Designing a nanobody against a nucleoside triphosphate pyrophosphatase

The target is a nucleoside triphosphate pyrophosphatase, or possibly one domain of it: MEAGRPRLVLASSSPQRRRILGDLGLDFTVRATEVAEEDEGAPRVVASENALRKALAGAAAPEGDEEVVLGCDTLVATEGVQIWGKPADEDAARATLRRLSGRTHEVVSGLALVRRGDVRAATEVTRVEFRTLDEDTITWYLGCGEWRGRAGGYAIQGRGAALVRRIEGDYLNVVGLPVAALIDLWPRIMRDHASPVAPS

The starting binder is a 118-residue nanobody: EVQLVESGGGLVQAGGSLRLSCAASGSTGSELLMRWYRQAPGKQRELVASIFSDGDADYVDSVKGRFTISRDNAENTLYLQMNSLKPEDTAVYYCWDLRLGGRATEYWGQGTQVTVSS

The two are predicted to dock like this:
């Protein structure tokens, strides 16, 4: 009798988050719902509220019995207060990279799990130190197009790795899903939703 | 540590109104979400209304249009305005607060009794 084992639902259309969950071997479905997202306020609160809004929206129209809905939101912030959104164009992306150059910024994610209206939530903050970027480096990076659609105007995977000197925290948080914080919120996730380890 | 104290419950006739209050003290961290729950005798606790820190609110269908959740940031107080009360609304009403410190932690109040007579 396997009744009551919850199904994992990802309330995000993010390819990075789907890839991370898939690489962990988790069974899940995707139910992304459009929600109004906040982009002003304290970064940890904004990320957590956005994650919670996504999870609650995904939970509002269940497609079966017992679900756990995962919401996530990821921001780039400086000084713990200034949120850097997705640049609208190349000039904005250049201005953002100049601002991050030679400095440490924060990648702030909120996580939320919703099950039958019960809520668990967490925040992960990862510090990312950029190299000092000269204009040739910025032009080179912008030419690859990875900056499009990314908070802070960069993606740490791919060519954006060349912009980063070091990180302090969770690398997967910088990619888009803080797996360590997810496991802290749901310690049994791997036992409940992953394939068994095959005999060697 | 956060403490939540509900007040404003009582006995009211059907069709009447009550305003519940929930005062938060010892506040640390940032509020993510506040809720009112209720529990009728012999039944499971159920969600009534939710409000985010920016005032965005949501309600279960059975109270929509009759109940209004609100908050007063200056007084650090959550409210539930209950109008057009029905005997089915009889329950202990609980305040719930989800706060972000290092992690999100939920806090519960002790509850206040609402009794609606026919």
């Amino acid at each position: 009798m396997e009744a009551g084992r919850p199904r994992l639902v990802l309330a995000s259309s993010s390819p990075q988050r789907r890839r991370i969950l898939g690489d962990l071997g988790l069974d899940f479905t995707v139910r992304a719902t459009e929600v109004a997202e906040e982009d002003e306020g304290a970064p940890r609160v904004v990320a957590s509220e956005n994650a919670l809004r996504k999870a609650l929206a995904g939970a509002a129209a269940p497609e079966g019995d017992e679900e756990v809905v995962l919401g996530c939101d990821t921001l780039v912030a400086t000084e713990g207060v200034q949120i850097w959104g997705k640049p609208a164009d190349e000039d904005a992306a250049r201005a953002t990279l100049r601002r991050l150059s030679g400095r440490t910024h924060e990648v702030v994610s909120g996580l939320a799990l919703v099950r039958r209206g019960d809520v668990r939530a967490a925040t992960e903050v990862t510090r990312v130190e950029f190299r000092t970027l000269d204009e040739d480096t910025i032009t080179w990076y912008l030419g690859c197009g990875e900056w499009r659609g990314r908070a802070g105007g960069y993606a740490i995977q791919g060519r954006g790795a060349a912009l980063v000197r070091r990180i302090e925290g969770d690398y997967l948080n910088v990619v888009g899903l803080p797996v360590a914080a997810l496991i802290d919120l749901w310690p049994r996730i791997m036992r409940d939703h992953a394939s068994p380890v095959a005999p060697s | 540590e956060v403490q939540l104290v509900e007040s404003g419950g009582g006995l009211v006739q059907a069709g009447g109104s009550l305003r519940l209050s929930c005062a938060a003290s010892g506040s640390t961290g940032s509020e993510l979400l506040m809720r009112w729950y209720r529990q009728a005798p012999g039944k499971q606790r159920e969600l009534v209304a939710s409000i985010f820190s920016d005032g965005d609110a949501d309600y279960v269908d059975s109270v929509k249009g009759r109940f209004t959740i609100s908050r007063d940031n200056a007084e650090n107080t959550l409210y539930l305005q209950m109008n057009s009360l029905k005997p089915e609304d009889t329950a202990v009403y609980y305040c719930w607060d989800l706060r972000l410190g290092g992690r999100a932690t939920e806090y519960w109040g002790q509850g206040t009794q609402v009794t609606v007579s026919s």

The target site includes a helical stretch from R44 to L56, a strand from D118 to E124, and helical residues A180, A181, D184 and L185. Numbering is sequential along each chain, with no antibody scheme. Residues belong to the binder unless marked as the target's.

All structures and binding effects here are computed, and only experiments could confirm them. Each step mutates the best design so far, called the reference. The first reference is the starting nanobody, which has no reliable pose on the target.

Step 1 combines L32->V in CDR1 with R103->I and A104->V in CDR3. Predicted binding is reduced. Branched hydrophobic side chains help when they have a surface to pack against, but neither design is placed reliably, so contacts cannot explain the drop.

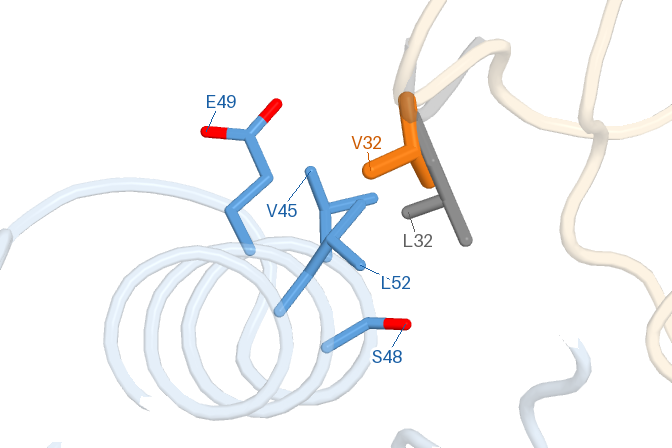
L32->V near target V45, S48, E49 and L52, with the old side chain gray, the new one orange and target residues blue. Here and below, any dashes link polar atoms that lie close in one sampled model; the description keeps to bonds found in a majority of the models.

Step 2 makes L32->D in CDR1 and D54->N in CDR2, and the variant ranks lower. One loop gains a negative charge and the other loses one, with no dependable pose to show what either faces.

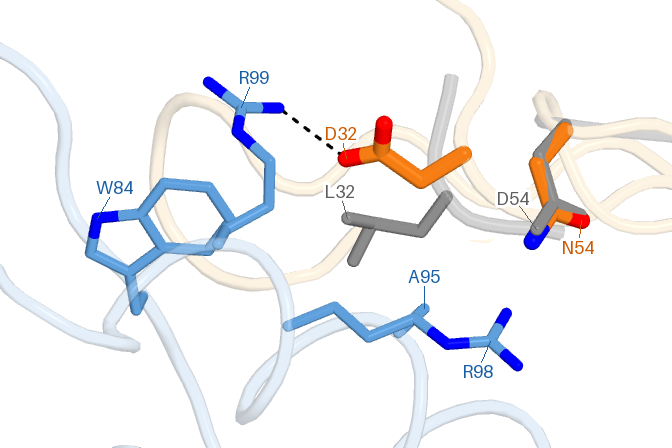
L32->D and D54->N near target W84, A95, R98 and R99, with the old binder overlaid on the new pose.

In step 3, L33->Y in CDR1 accompanies F52->P and S53->L in CDR2. Predicted affinity decreases. Proline replaces an aromatic ring and restricts the backbone, but the pose is too uncertain to assign a cause.

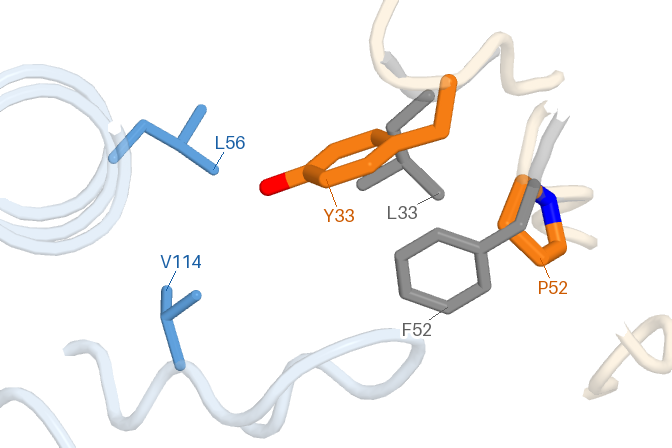
F52->P and L33->Y near target L56 and V114, with the old binder overlaid on the new pose.

Step 4 introduces R35->F in CDR1, D54->W in CDR2 and A104->M in CDR3. This is expected to be a weaker binder. Adding hydrophobic bulk to every loop still yields no defined interface.

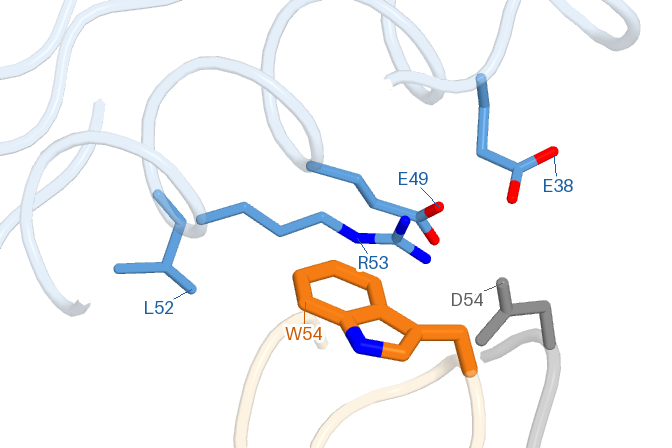
D54->W near target E38, E49, L52 and R53.

Step 5 brings L32->V and L33->N to CDR1 and S53->R to CDR2, and it ranks lower. The loops become more polar, but placement remains unresolved. The starting design is still the reference.

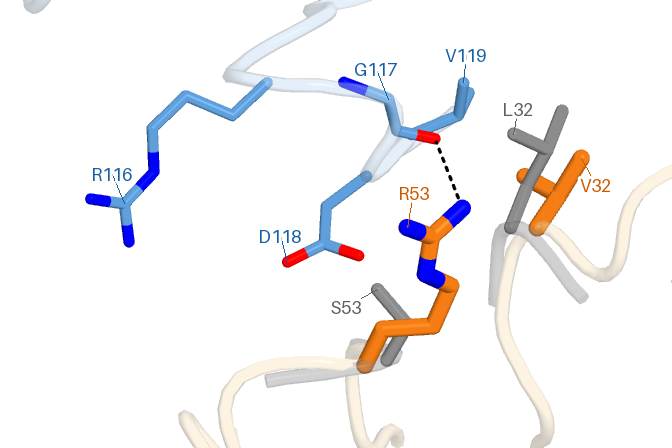
L32->V and S53->R near target R116, G117, D118 and V119, with the old binder overlaid on the new pose.

Step 6 makes M34->S in CDR1 with G102->Y and R103->I in CDR3. Predicted affinity increases greatly, and a confident pose appears. Y102 forms a backbone-to-backbone hydrogen bond with target T123, packs against target A181 and D184, and hydrogen-bonds to that aspartate. Tyrosine suits this spot because it offers both a flat ring and a hydroxyl donor. I103 lies against target D184 and L185, while S34 has no persistent target contact.

A104 also bonds backbone to backbone, with target A121, so CDR3 appears to pair with the target strand. No single mutation can take the credit, and R103->I did not produce a pose with its partners in step 1. All three carry forward in the new reference.

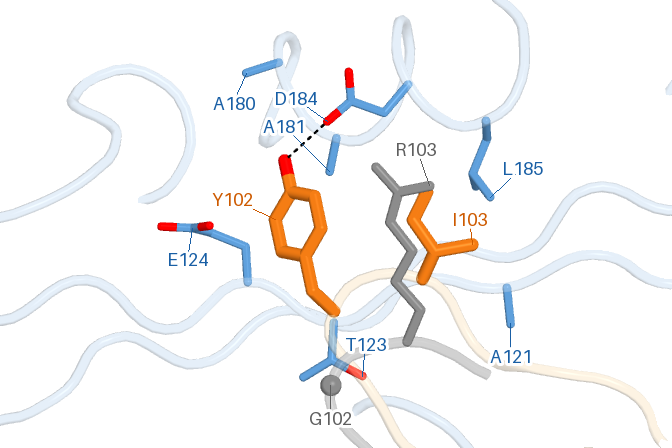
G102->Y and R103->I near target A121, T123, A181, D184 and L185.

Step 7 changes CDR3 with L100->N and A104->V. Predicted binding is sharply reduced. In the reference, L100 rests against target R44, and A104 both packs and hydrogen-bonds with target A121. The variant has no reliable pose. Asparagine offers less nonpolar surface than leucine, and valine may crowd the strand pairing, so either could be responsible.

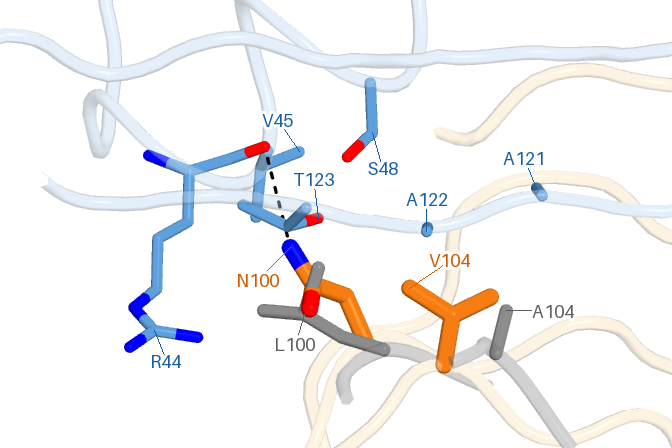
L100->N and A104->V near target R44, V45, S48 and A121 to T123.

Step 8 tests R35->I in CDR1, F52->L in CDR2 and L98->E in CDR3. The design ranks far lower and loses its defined pose. R35 had hydrogen-bonded to the backbone of target G117, which an isoleucine side chain cannot do. F52 had covered target E49, L52 and R53, and L98 had also packed against target L52. Shrinking one of these side chains and charging the other plausibly spoils the packing around that leucine.

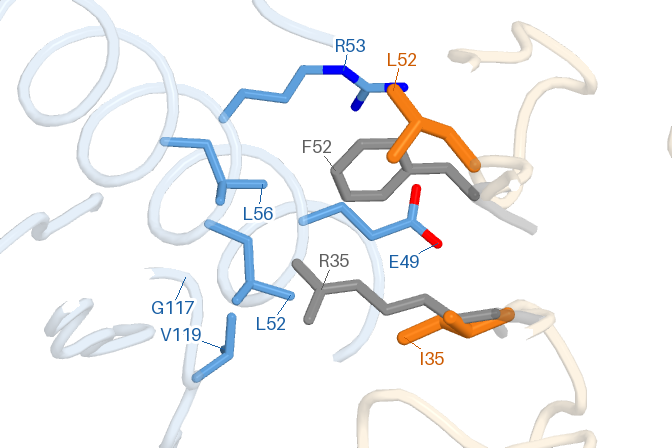
F52->L and R35->I near target E49, L52, R53, G117 and V119, with the variant overlaid on the earlier pose.

Step 9 pairs E31->V in CDR1 with E106->D in CDR3. The result is expected to be a much stronger binder. Position 31 only grazes target E49 before and after, and position 106 has no lasting target contact in either form. Elsewhere, the G101 backbone gains a hydrogen bond to target T123. Removing a negative charge near target E49 may relieve repulsion, but the contacts at the mutated positions do not explain so large a gain. This design becomes the reference, with both mutations kept.

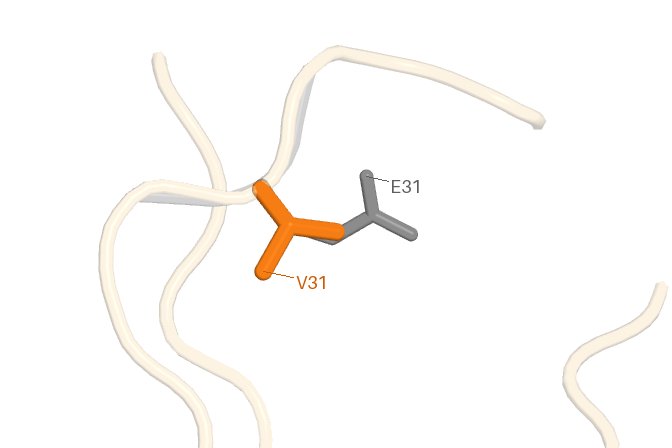
E31->V, with no target residue close enough to be drawn.

Step 10 makes L32->I in CDR1 and Y102->F in CDR3, and predicted affinity decreases. Isoleucine keeps leucine's contacts with target V45, S48, E49 and L52. F102 retains the backbone bond to target T123 and still leans on target D184, but loses the hydrogen bond to that aspartate and the packing on target A181. The missing hydroxyl is the likelier cause, although the altered shape at position 32 may contribute.

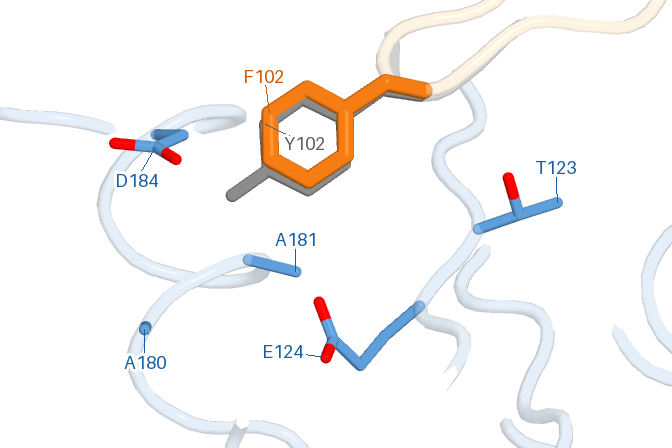
Y102->F near target T123, E124, A180, A181 and D184.

Step 11 combines S30->A in CDR1 with I103->P and A104->V in CDR3. Predicted binding is greatly reduced. Position 30 just brushes target V45 either way. P103 gives up isoleucine's packing on target D184 and L185, and V104 touches target A121 and A122 but lacks alanine's backbone bond.

The binder also seems to shift. L100 now packs on target V45, and G101 and Y102 hydrogen-bond to target R44. The backbone bonds from G101 to target T123 and from S53 to target E49 disappear, as does the close approach of D54 to that glutamate. The new contacts apparently cannot make up for the disturbed strand pairing.

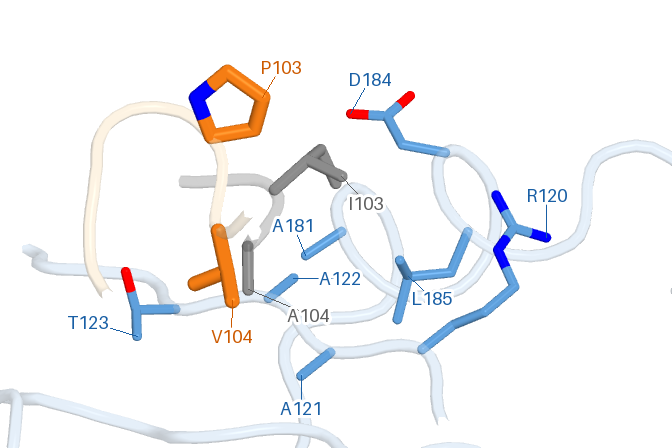
A104->V and I103->P near target R120 to T123, A181, D184 and L185.

In step 12, F52->W in CDR2 joins G101->Y and Y102->F in CDR3. The variant ranks far lower and cannot be placed with confidence. Tryptophan may be too large where F52 met target E49, L52 and R53. G101 had bonded to target T123 through its backbone, possibly in a conformation that favors glycine, and position 102 again loses its hydroxyl.

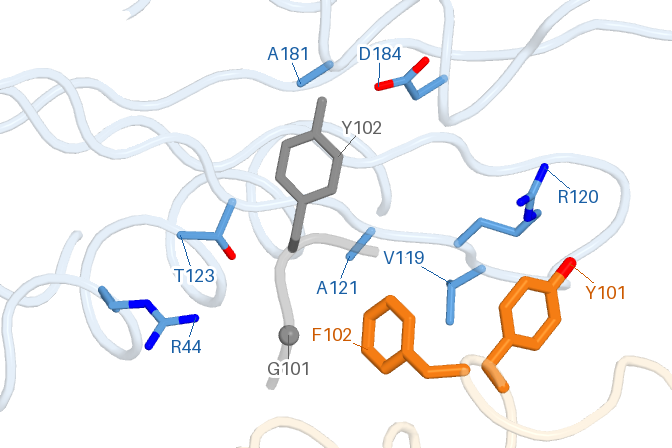
Y102->F and G101->Y near target R44, A121, T123, A181 and D184, with the variant overlaid on the earlier pose.

Step 13 makes L32->Y in CDR1 and G101->N in CDR3. Predicted affinity falls steeply, leaving no dependable pose. Tyrosine may overfill the space L32 occupied against target V45, S48, E49 and L52. Asparagine adds a side chain where glycine lay close to target T123.

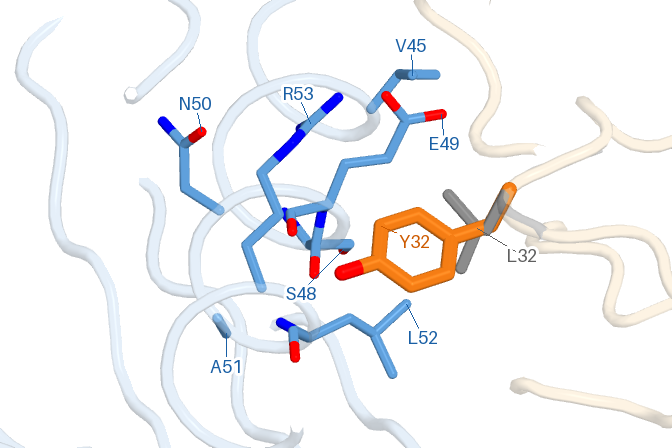
L32->Y near target V45, S48, E49, L52 and R53, with the variant overlaid on the earlier pose.

Step 14 introduces D56->Y in CDR2 with L98->Y and G101->S in CDR3. This is expected to be a much weaker binder, and its pose is uncertain. The mutations remove the D56 salt bridge to target R53 and put a bulky ring where L98 met target L52. Even serine may be too much at position 101, though that change is not tested alone.

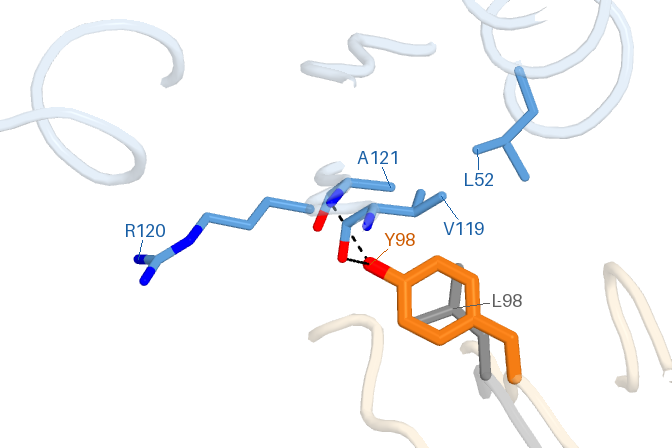
L98->Y near target L52, V119, R120 and A121.

Step 15 pairs L32->Y in CDR1 with L98->I in CDR3. Predicted binding is greatly reduced, and the pose is again unresolved. Both leucines had packed against target L52. Tyrosine adds bulk and isoleucine moves the branch toward the backbone, so this patch may depend on shape as well as hydrophobicity.

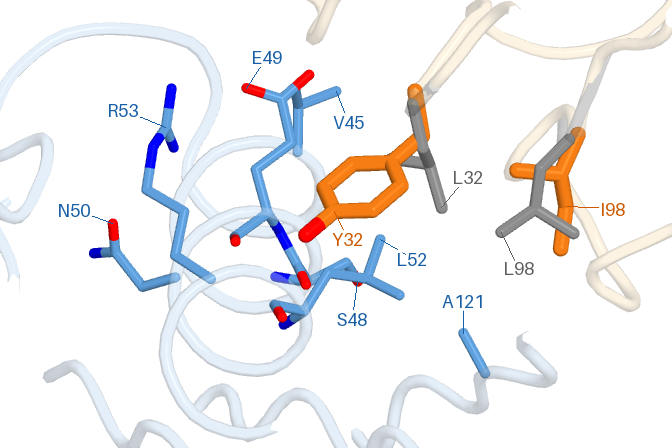
L32->Y and L98->I near target V45, S48, E49, L52 and A121, with the variant overlaid on the earlier pose.

The best design overall comes from step 9 and ranks far above the start. It carries E31->V, M34->S, G102->Y, R103->I and E106->D: EVQLVESGGGLVQAGGSLRLSCAASGSTGSVLLSRWYRQAPGKQRELVASIFSDGDADYVDSVKGRFTISRDNAENTLYLQMNSLKPEDTAVYYCWDLRLGYIATDYWGQGTQVTVSS

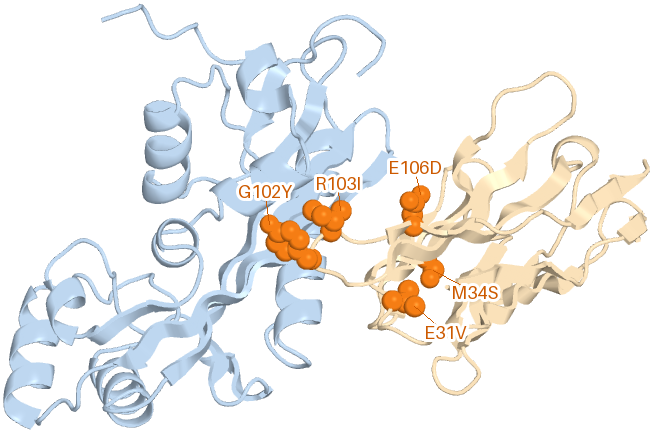
The final complex, with the target pale blue, the binder pale orange and side chains that differ from the start as orange spheres.

For this target, the predictions favor a CDR3 that runs along the strand, with G101 and Y102 making backbone bonds to target T123 and A104 to target A121. They favor glycine at 101, alanine at 104, a tyrosine at 102 that can bond to target D184, and a hydrophobic isoleucine at 103 against target L185. Beside these, W96 packs on target V119 and L100 on target R44 and T123.

On the helix around target L52, the preferred side chains are leucines at 32 and 98 and phenylalanine at 52. Polar contacts complete the modelled interface: D54 and D56 form salt bridges with target R53, S53 hydrogen-bonds to target E49, and R35 reaches the backbone of target G117. D54 also sits near target E38 and E49, so its charge may carry a cost.

The predictions argue against larger residues at 101 and 104, proline at 103, losing the hydroxyl at 102, and bulky or charged replacements around target L52. They may also disfavor an acid at 31. Since every step changes several residues, these preferences are inferences from combinations.